# Recognizing a leucine and its surroundings on chorismate mutase

A leucine sits where an arginine-bearing loop turns into a helix on Streptomyces chorismate mutase, offering a nonpolar knob among charged neighbors. A 78-residue minibinder is modelled against this site. The structures and binding outcomes described here are all predictions, with no experimental measurements behind them.

Target sequence: MSTTAATTATTTRATGTAHGTEPPAGQIDDGRGRIDALDEQIIALVRERMTVSAGIQRARIASGGRRVHLAREMEILARYRDELGRPGTTMAMTLLELSRGRA

Starting binder: SNAEKIQALANEITAVEKLMDAGAKDPKGEAATLKGVVAELEKDVPGETDEQKWFKKFLANIARPDIAELEEIIKAQQ

Backbone model:
Amino acid sequence: MSTTAATTATTTRATGTAHGTEPPAGQIDDGRGRIDALDEQIIALVRERMTVSAGIQRARIASGGRRVHLAREMEILARYRDELGRPGTTMAMTLLELSRGRA
Amino acid sequence: SNAEKIQALANEITAVEKLMDAGAKDPKGEAATLKGVVAELEKDVPGETDEQKWFKKFLANIARPDIAELEEIIKAQQ
């Protein structure tokens, strides 16, 4: 089976506003849309983490325990560093600061 | 190394927090220890990386509330 693709096309100018951008521009827009969606999910998870952490802290204080312990926070930092490297440590420190609700 | 010195300061905080959990039997001594740790953390040490500087601030932010709690205990003993 031979494929003969002889297509003679008379150039026809489409009536429109402008020439479309090549496929790379559409590909970039799709990627940016996915990043925006991921960022929304990350922010929502951070907010949920803050809510859960606040609840834990209130429960510990109500039972006579202490609010925050460095040993527990170091375990969290180590987990983020193990998964994401040094930037992960910085991200975890930021998450922990957000959970304390103080600057 | 700078990293080892910073880790030692973190270990001092952890050790004092364990004493606080055990009832803060020497709150004046425990507060003095943490105040010394914060003073060391606040020093500008040549050669520290940005990550090390950030971690020192993080540690100080944990130690200061512990100091405040110990000071409330001291006031209650007056």
């Amino acid at each position: 089976m031979s494929t003969t693709a002889a297509t003679t096309a008379t150039t026809t100018r489409a009536t429109g506003t402008a020439h479309g951008t090549e496929p790379p521009a559409g590909q970039i827009d799709d990627g940016r849309g996915r990043i925006d969606a991921l960022d929304e999910q990350i922010i929502a998870l951070v907010r949920e983490r803050m809510t859960v952490s606040a609840g834990i802290q209130r429960a510990r204080i109500a039972s006579g325990g202490r609010r925050v312990h460095l040993a527990r926070e170091m375990e969290i930092l180590a987990r983020y560093r193990d998964e994401l490297g040094r930037p992960g440590t910085t991200m975890a420190m930021t998450l922990l600061e957000l959970s304390r609700g103080r600057a | 190394s700078n990293a080892e010195k910073i880790q030692a300061l973190a270990n001092e905080i952890t050790a004092v927090e364990k004493l606080m959990d055990a009832g803060a039997k020497d709150p004046k001594g425990e507060a003095a220890t943490l105040k010394g740790v914060v003073a060391e953390l606040e020093k500008d040490v040549p050669g520290e990386t940005d990550e090390q500087k950030w971690f020192k601030k993080f540690l100080a932010n944990i130690a200061r509330p512990d100091i405040a709690e110990l000071e409330e205990i001291i006031k209650a003993q007056q």

That leucine is the target's L70, and binder helices 1 and 3 surround it with I13, L59 and I62. Nearby, the binder's aromatic W54, F55 and F58 gather at target M93, while its acidic D21, D66 and E69 pair with target R66. Each mutant is made from, and compared with, the reference, meaning the best design so far.

## Helix 1 and the target leucine

The binder bearing I13W is predicted to engage the target far less tightly than the reference, here the starting design. The isoleucine rests against target L70, whereas the mutant has no reliably modelled pose. An indole may simply be too large for this space.

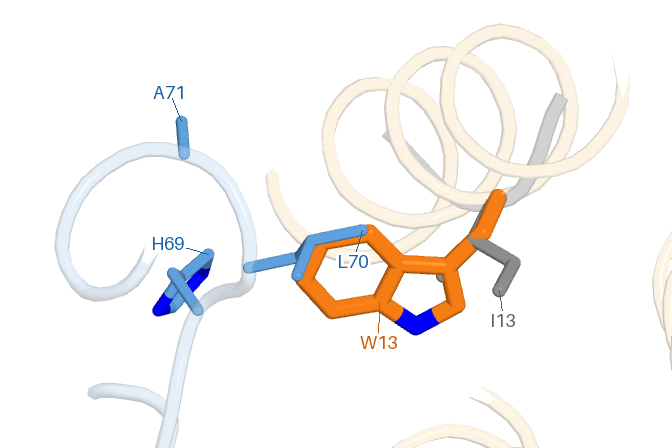
I13W laid onto the reference pose, with the old side chain in gray, the new one in orange and target H69, L70 and A71 in blue. The close-ups each come from a single predicted structure, whose polar contacts are dashed; the text counts only contacts that most of the models share.

For the binder carrying I13F, the computed association is disfavored relative to the reference. The penalty is smaller than with tryptophan, although the pose is again uncertain. Both results suggest that target L70 prefers a compact aliphatic neighbor here, and I13 stays.

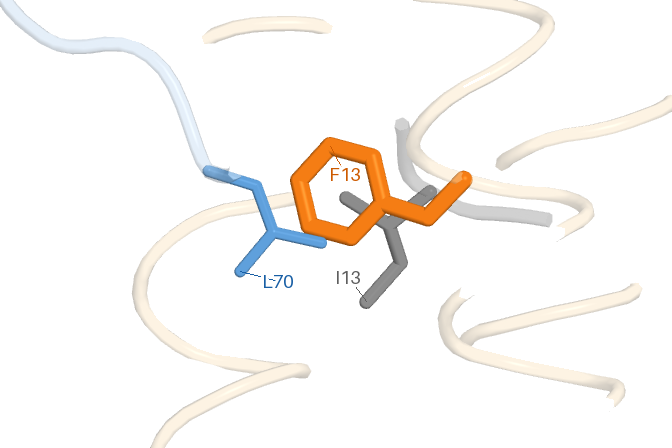
I13F beside target L70.

## The methionine patch and the loop edge

The predicted binding call for F55D is a large loss. The phenylalanine, on helix 3, lies against target M74 and M93, and the mutant cannot be placed with confidence. A carboxylate would probably shed water beside these methionines without finding a compensating partner.

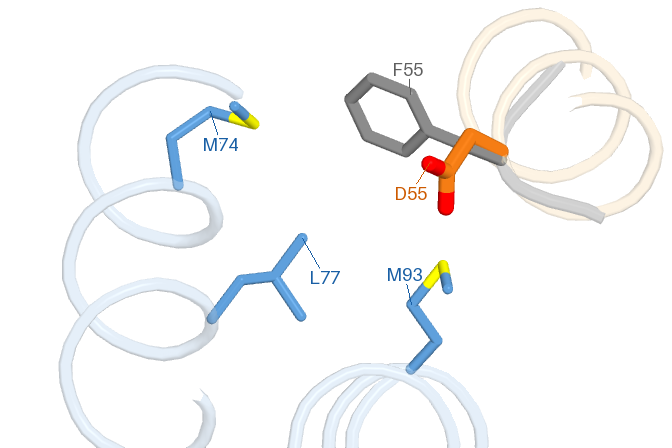
F55D superimposed on the reference pose near target M74, L77 and M93.

With E17D/E51P, the binder is expected to hold the target less tightly than the reference does. Binder E17 leans on target H69 and hydrogen-bonds to the L70 backbone, while binder E51 forms salt bridges with target R81 and R86. No dependable pose emerges. The shorter acid may fall short of the backbone, or proline may disturb helix 3 while removing its salt bridges.

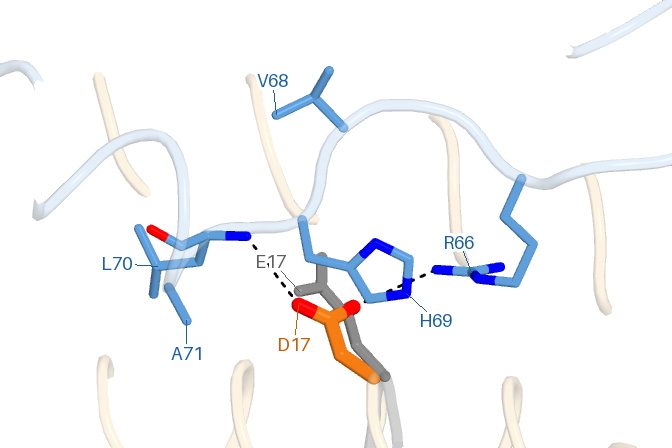
E17D beside target R66, H69 and L70.

For E17I, the modelled association is strongly disfavored, and the binding geometry is unresolved. An isoleucine side chain cannot reproduce the hydrogen bond to the backbone of target L70. Together with the aspartate mutant, this suggests that the position needs a polar tip, and perhaps the reach of glutamate too.

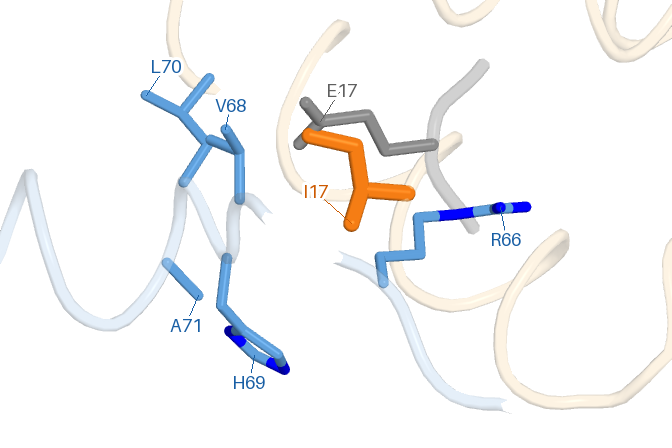
E17I near target H69, L70 and A71.

The computed verdict on D21W/P65R is a loss. On helix 1, D21 pairs with target R66 and hydrogen-bonds to target H69, while P65 on helix 3 makes no lasting contact. Removing an acid and adding a cation near an arginine-bearing loop is plausibly unfavorable, but the mutant's placement is uncertain and neither substitution can be blamed alone.

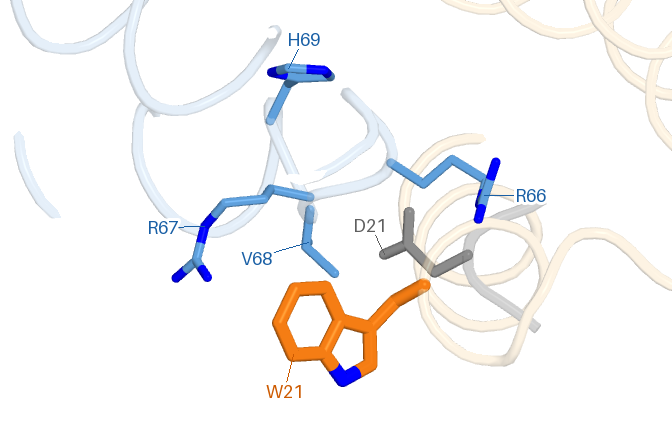
D21W alongside target R66, R67, V68 and H69.

## Along the face of helix 3

The F55Q/F58Y binder is predicted to engage less tightly than the reference. Binder F55 covers target M74 and M93, and F58 nestles among target E73, L77, M93 and L96. Both substitutions bring polar groups to a largely nonpolar surface, which may explain the decline, though there is no trustworthy pose to confirm it.

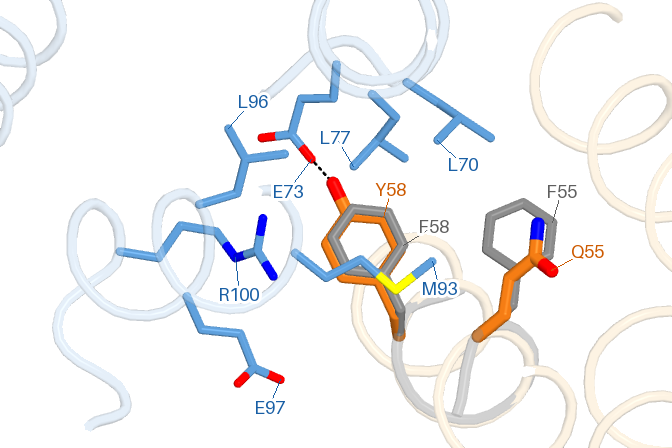
F58Y and F55Q with target E73, L77, M93 and L96.

For F55S/I62S, the computed association is about on par with the reference, which is retained. S55 only grazes target M93, and S62 trades isoleucine's packing against target L70 for glancing contact with L70, E73 and R100. Meanwhile, binder F58 gains contact with target E97 and R100, and binder N61 gains a backbone hydrogen bond with target R102. These additions may offset the lost packing.

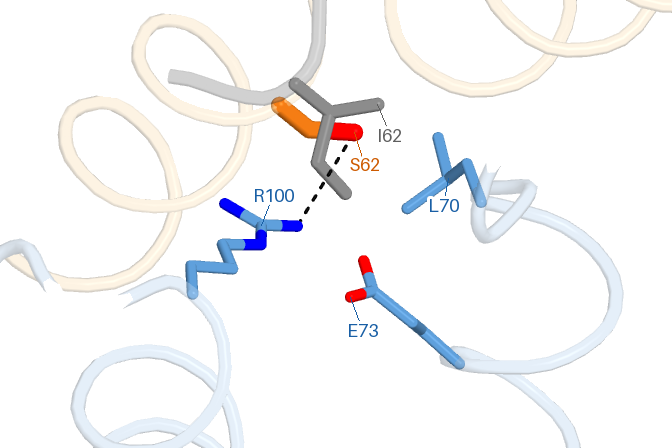
I62S among target L70, E73 and R100.

The predicted call for P65I is a large gain, and this mutant becomes the reference. Where proline has no steady partner, isoleucine packs against V68 in the target loop. Binder E69 also settles against target R66, although binder D21 loses its hydrogen bond to target H69. The benefit plausibly combines new nonpolar contact with a more regular helix 3, since proline lacks the amide hydrogen that helical bonding uses.

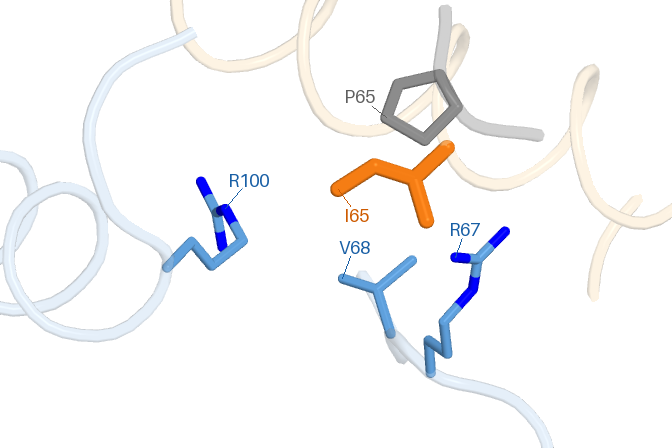
P65I near target R67, V68 and R100.

## The middle of the interface

The binder bearing F58L is expected to engage far less tightly than the new reference, in which the ring touches target E73, L77, M93, L96 and E97. The mutant has no well-defined pose. Leucine is also hydrophobic, so the ring's size and flat shape probably matter.

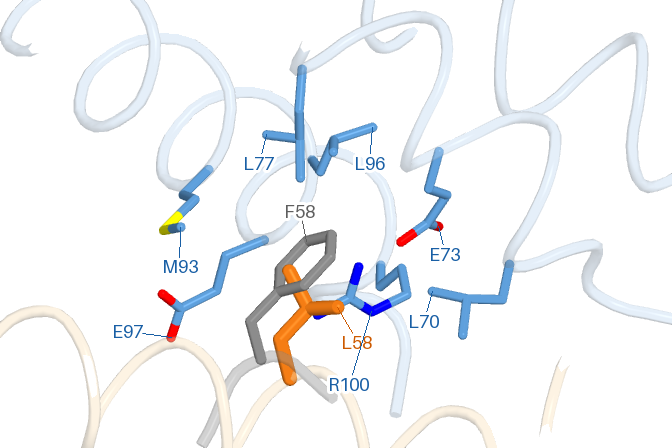
F58L amid target E73, L77, M93, L96 and E97.

For M20V/F58I, the modelled association is strongly disfavored, with no convincing placement on the target. Valine shortens the helix 1 side chain that lies against target R66, and isoleucine removes the ring at binder position 58. Given F58L, losing the ring could suffice, but M20V may contribute.

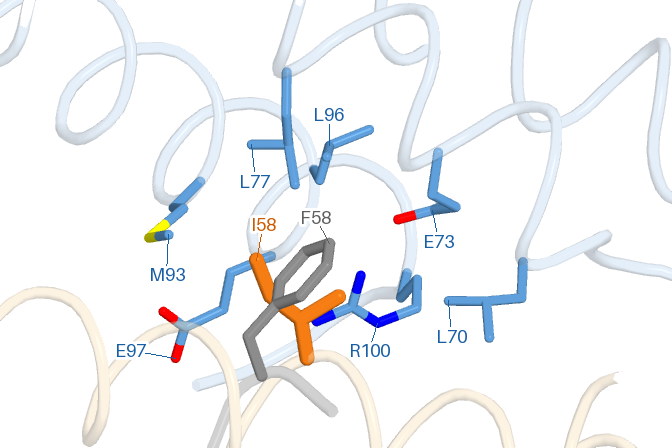
F58I facing target L77, M93 and L96.

The computed call for M20Q/L59W is a large loss. In the reference, binder M20 contacts target R66 and binder L59 contacts target L70; the mutant's contacts cannot be assigned. Tryptophan may crowd L70, as it seems to from binder position 13, though its effect is inseparable from that of the glutamine.

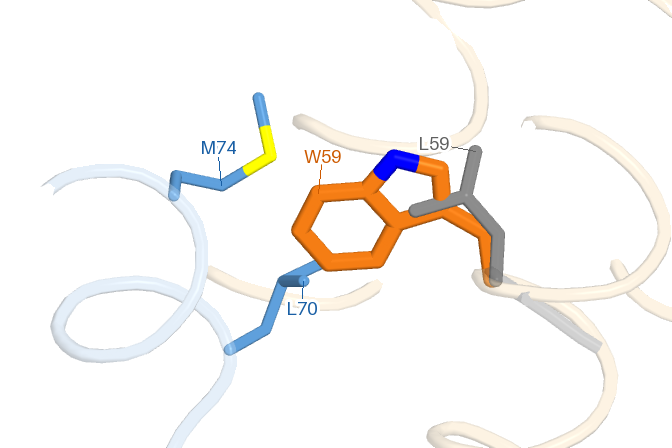
L59W laid onto the reference pose beside target L70 and M74.

## Either side of the central ring

With I65E, the binder is predicted to hold the target less tightly than the reference does. Glutamate gives up the packing against target V68, instead forming a salt bridge with target R67 and touching R100. Binder N61 also gains a hydrogen bond to target E97. These polar interactions must compete with water, and they apparently do not repay the lost nonpolar contact.

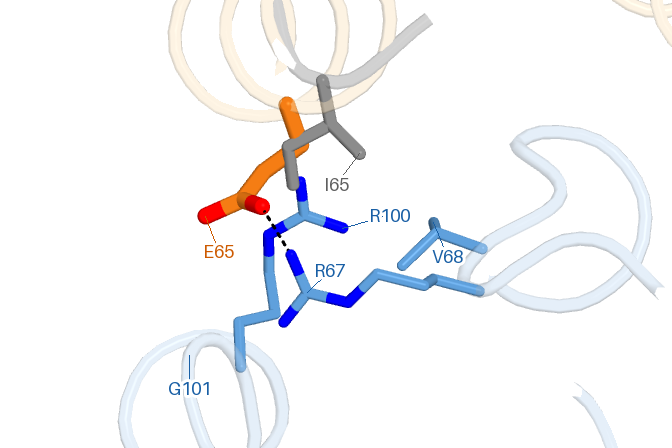
I65E with target R67, V68 and R100.

For the binder carrying W54R, the computed association is favored over the reference, and the substitution is carried forward. Tryptophan rests on target T90 and M93. Arginine keeps the M93 contact while adding a hydrogen bond to target T94 and a salt bridge to E97, and binder N61 gains a hydrogen bond to target R100. A hydrocarbon stem with a cationic tip seems well suited to a methionine bordered by an acid.

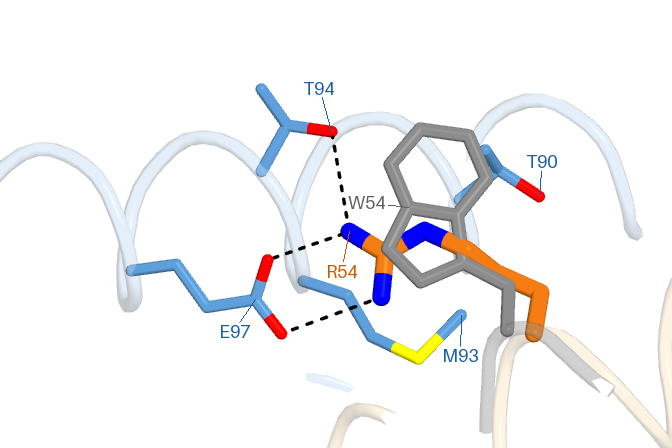
W54R beside target T90, M93, T94 and E97.

The predicted call for T14I/F55L is a gain, and both substitutions enter the reference. On helix 1, threonine only brushes target L70, whereas isoleucine packs against L70 and A71. Binder L55 keeps target M93 but relinquishes M74 and L77. The hydrogen bonds from binder R54 to target T94 and binder N61 to target R100 disappear, as does the salt bridge from binder D66 to target R66. Better enclosure of L70 may outweigh these losses, but neither substitution is tested alone.

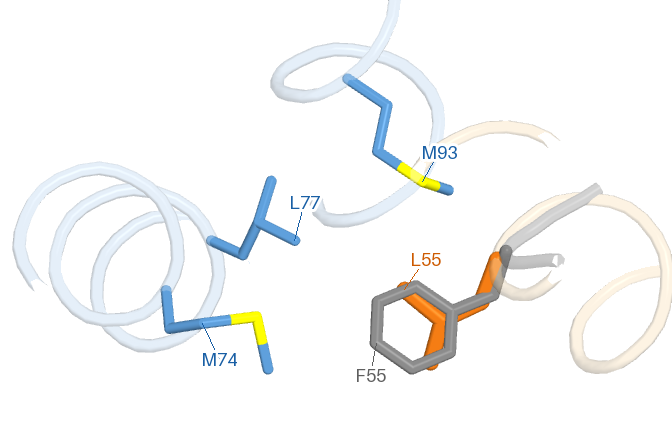
F55L near target M74, L77 and M93.

## The charged borders

The M20Y/E69V binder is expected to engage less tightly than the reference. Tyrosine preserves methionine's contact with target R66. Binder E69, however, lies along target R66 and R67, making a salt bridge to R67 and a hydrogen bond to its backbone, and valine sustains none of this. Losing the acid is the likelier cause, despite new contacts from binder E51 to target R86 and binder I62 to target R100.

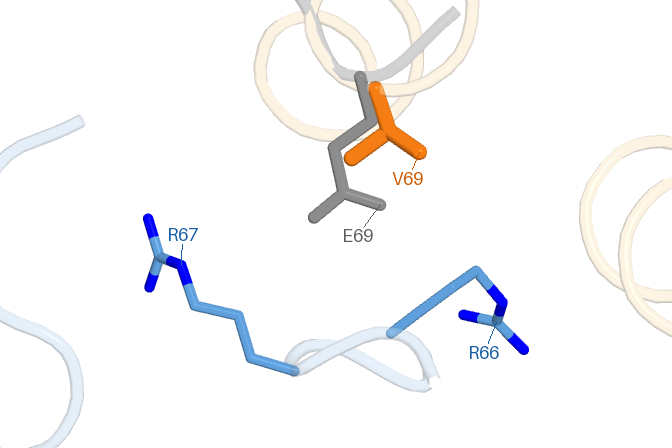
E69V opposite target R66 and R67.

For N61E, the modelled association is roughly level with the reference, so asparagine stays. This helix 3 residue only skims target E97, and glutamate puts a like charge close to it. The contacts do not explain why that repulsion carries no evident cost.

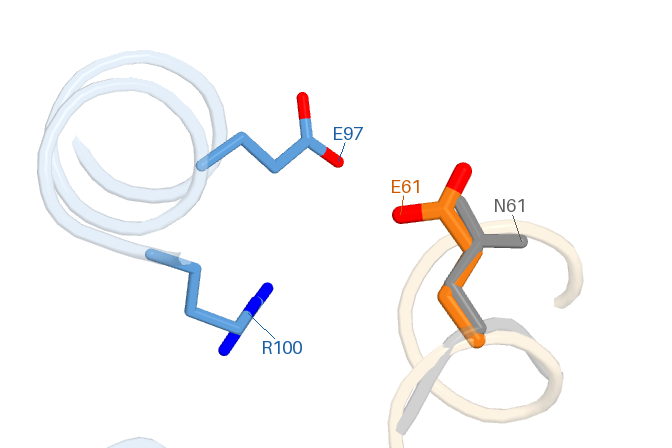
N61E near target E97 and R100.

The computed call for F58H/E69Y is a large loss. Histidine hydrogen-bonds to target E73 and still touches M93 and L96, but no longer packs against E73, L77 or E97. Tyrosine retains target R66 and forfeits the interactions with R67. New packing of binder E51 on target R86 does not rescue the mutant, which probably suffers from both the smaller, more polar ring and the missing acid.

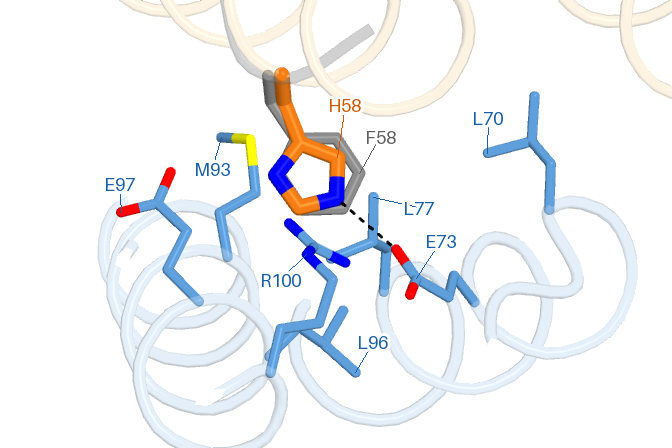
F58H among target E73, L77, M93, L96 and E97.

## What the site asks of a binder

The best design of the series carries T14I/W54R/F55L/P65I. It is predicted to bind far better than the starting design, and its interface is modelled with confidence.

Final binder: SNAEKIQALANEIIAVEKLMDAGAKDPKGEAATLKGVVAELEKDVPGETDEQKRLKKFLANIARIDIAELEEIIKAQQ

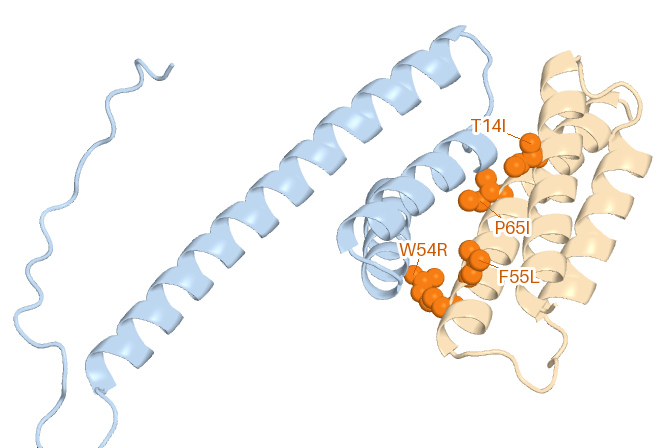
The whole final complex, with the target in pale blue, the binder in pale orange and side chains that differ from the start as orange spheres.

The predictions favor an aliphatic collar around target L70, built from binder I13, I14, L59 and I62 and extended to target V68 by I65. Beside it, they favor phenylalanine at binder position 58, against target L77, M93 and L96; every mutant that replaces this ring fares worse. Binder position 55 is more permissive, accepting leucine or even serine in the combinations tried.

Around this nonpolar center, the predictions favor complementary charges: binder R54 reaching past target M93 to E97, and binder E17, D21 and E69 facing the target's R66 and R67, with both glutamates also bonding to its backbone. They argue against aromatic bulk at binder position 13 and probably 59, aspartate at 55, proline or glutamate in place of I65, and hydrophobic replacements for the acids at 17 and probably 69.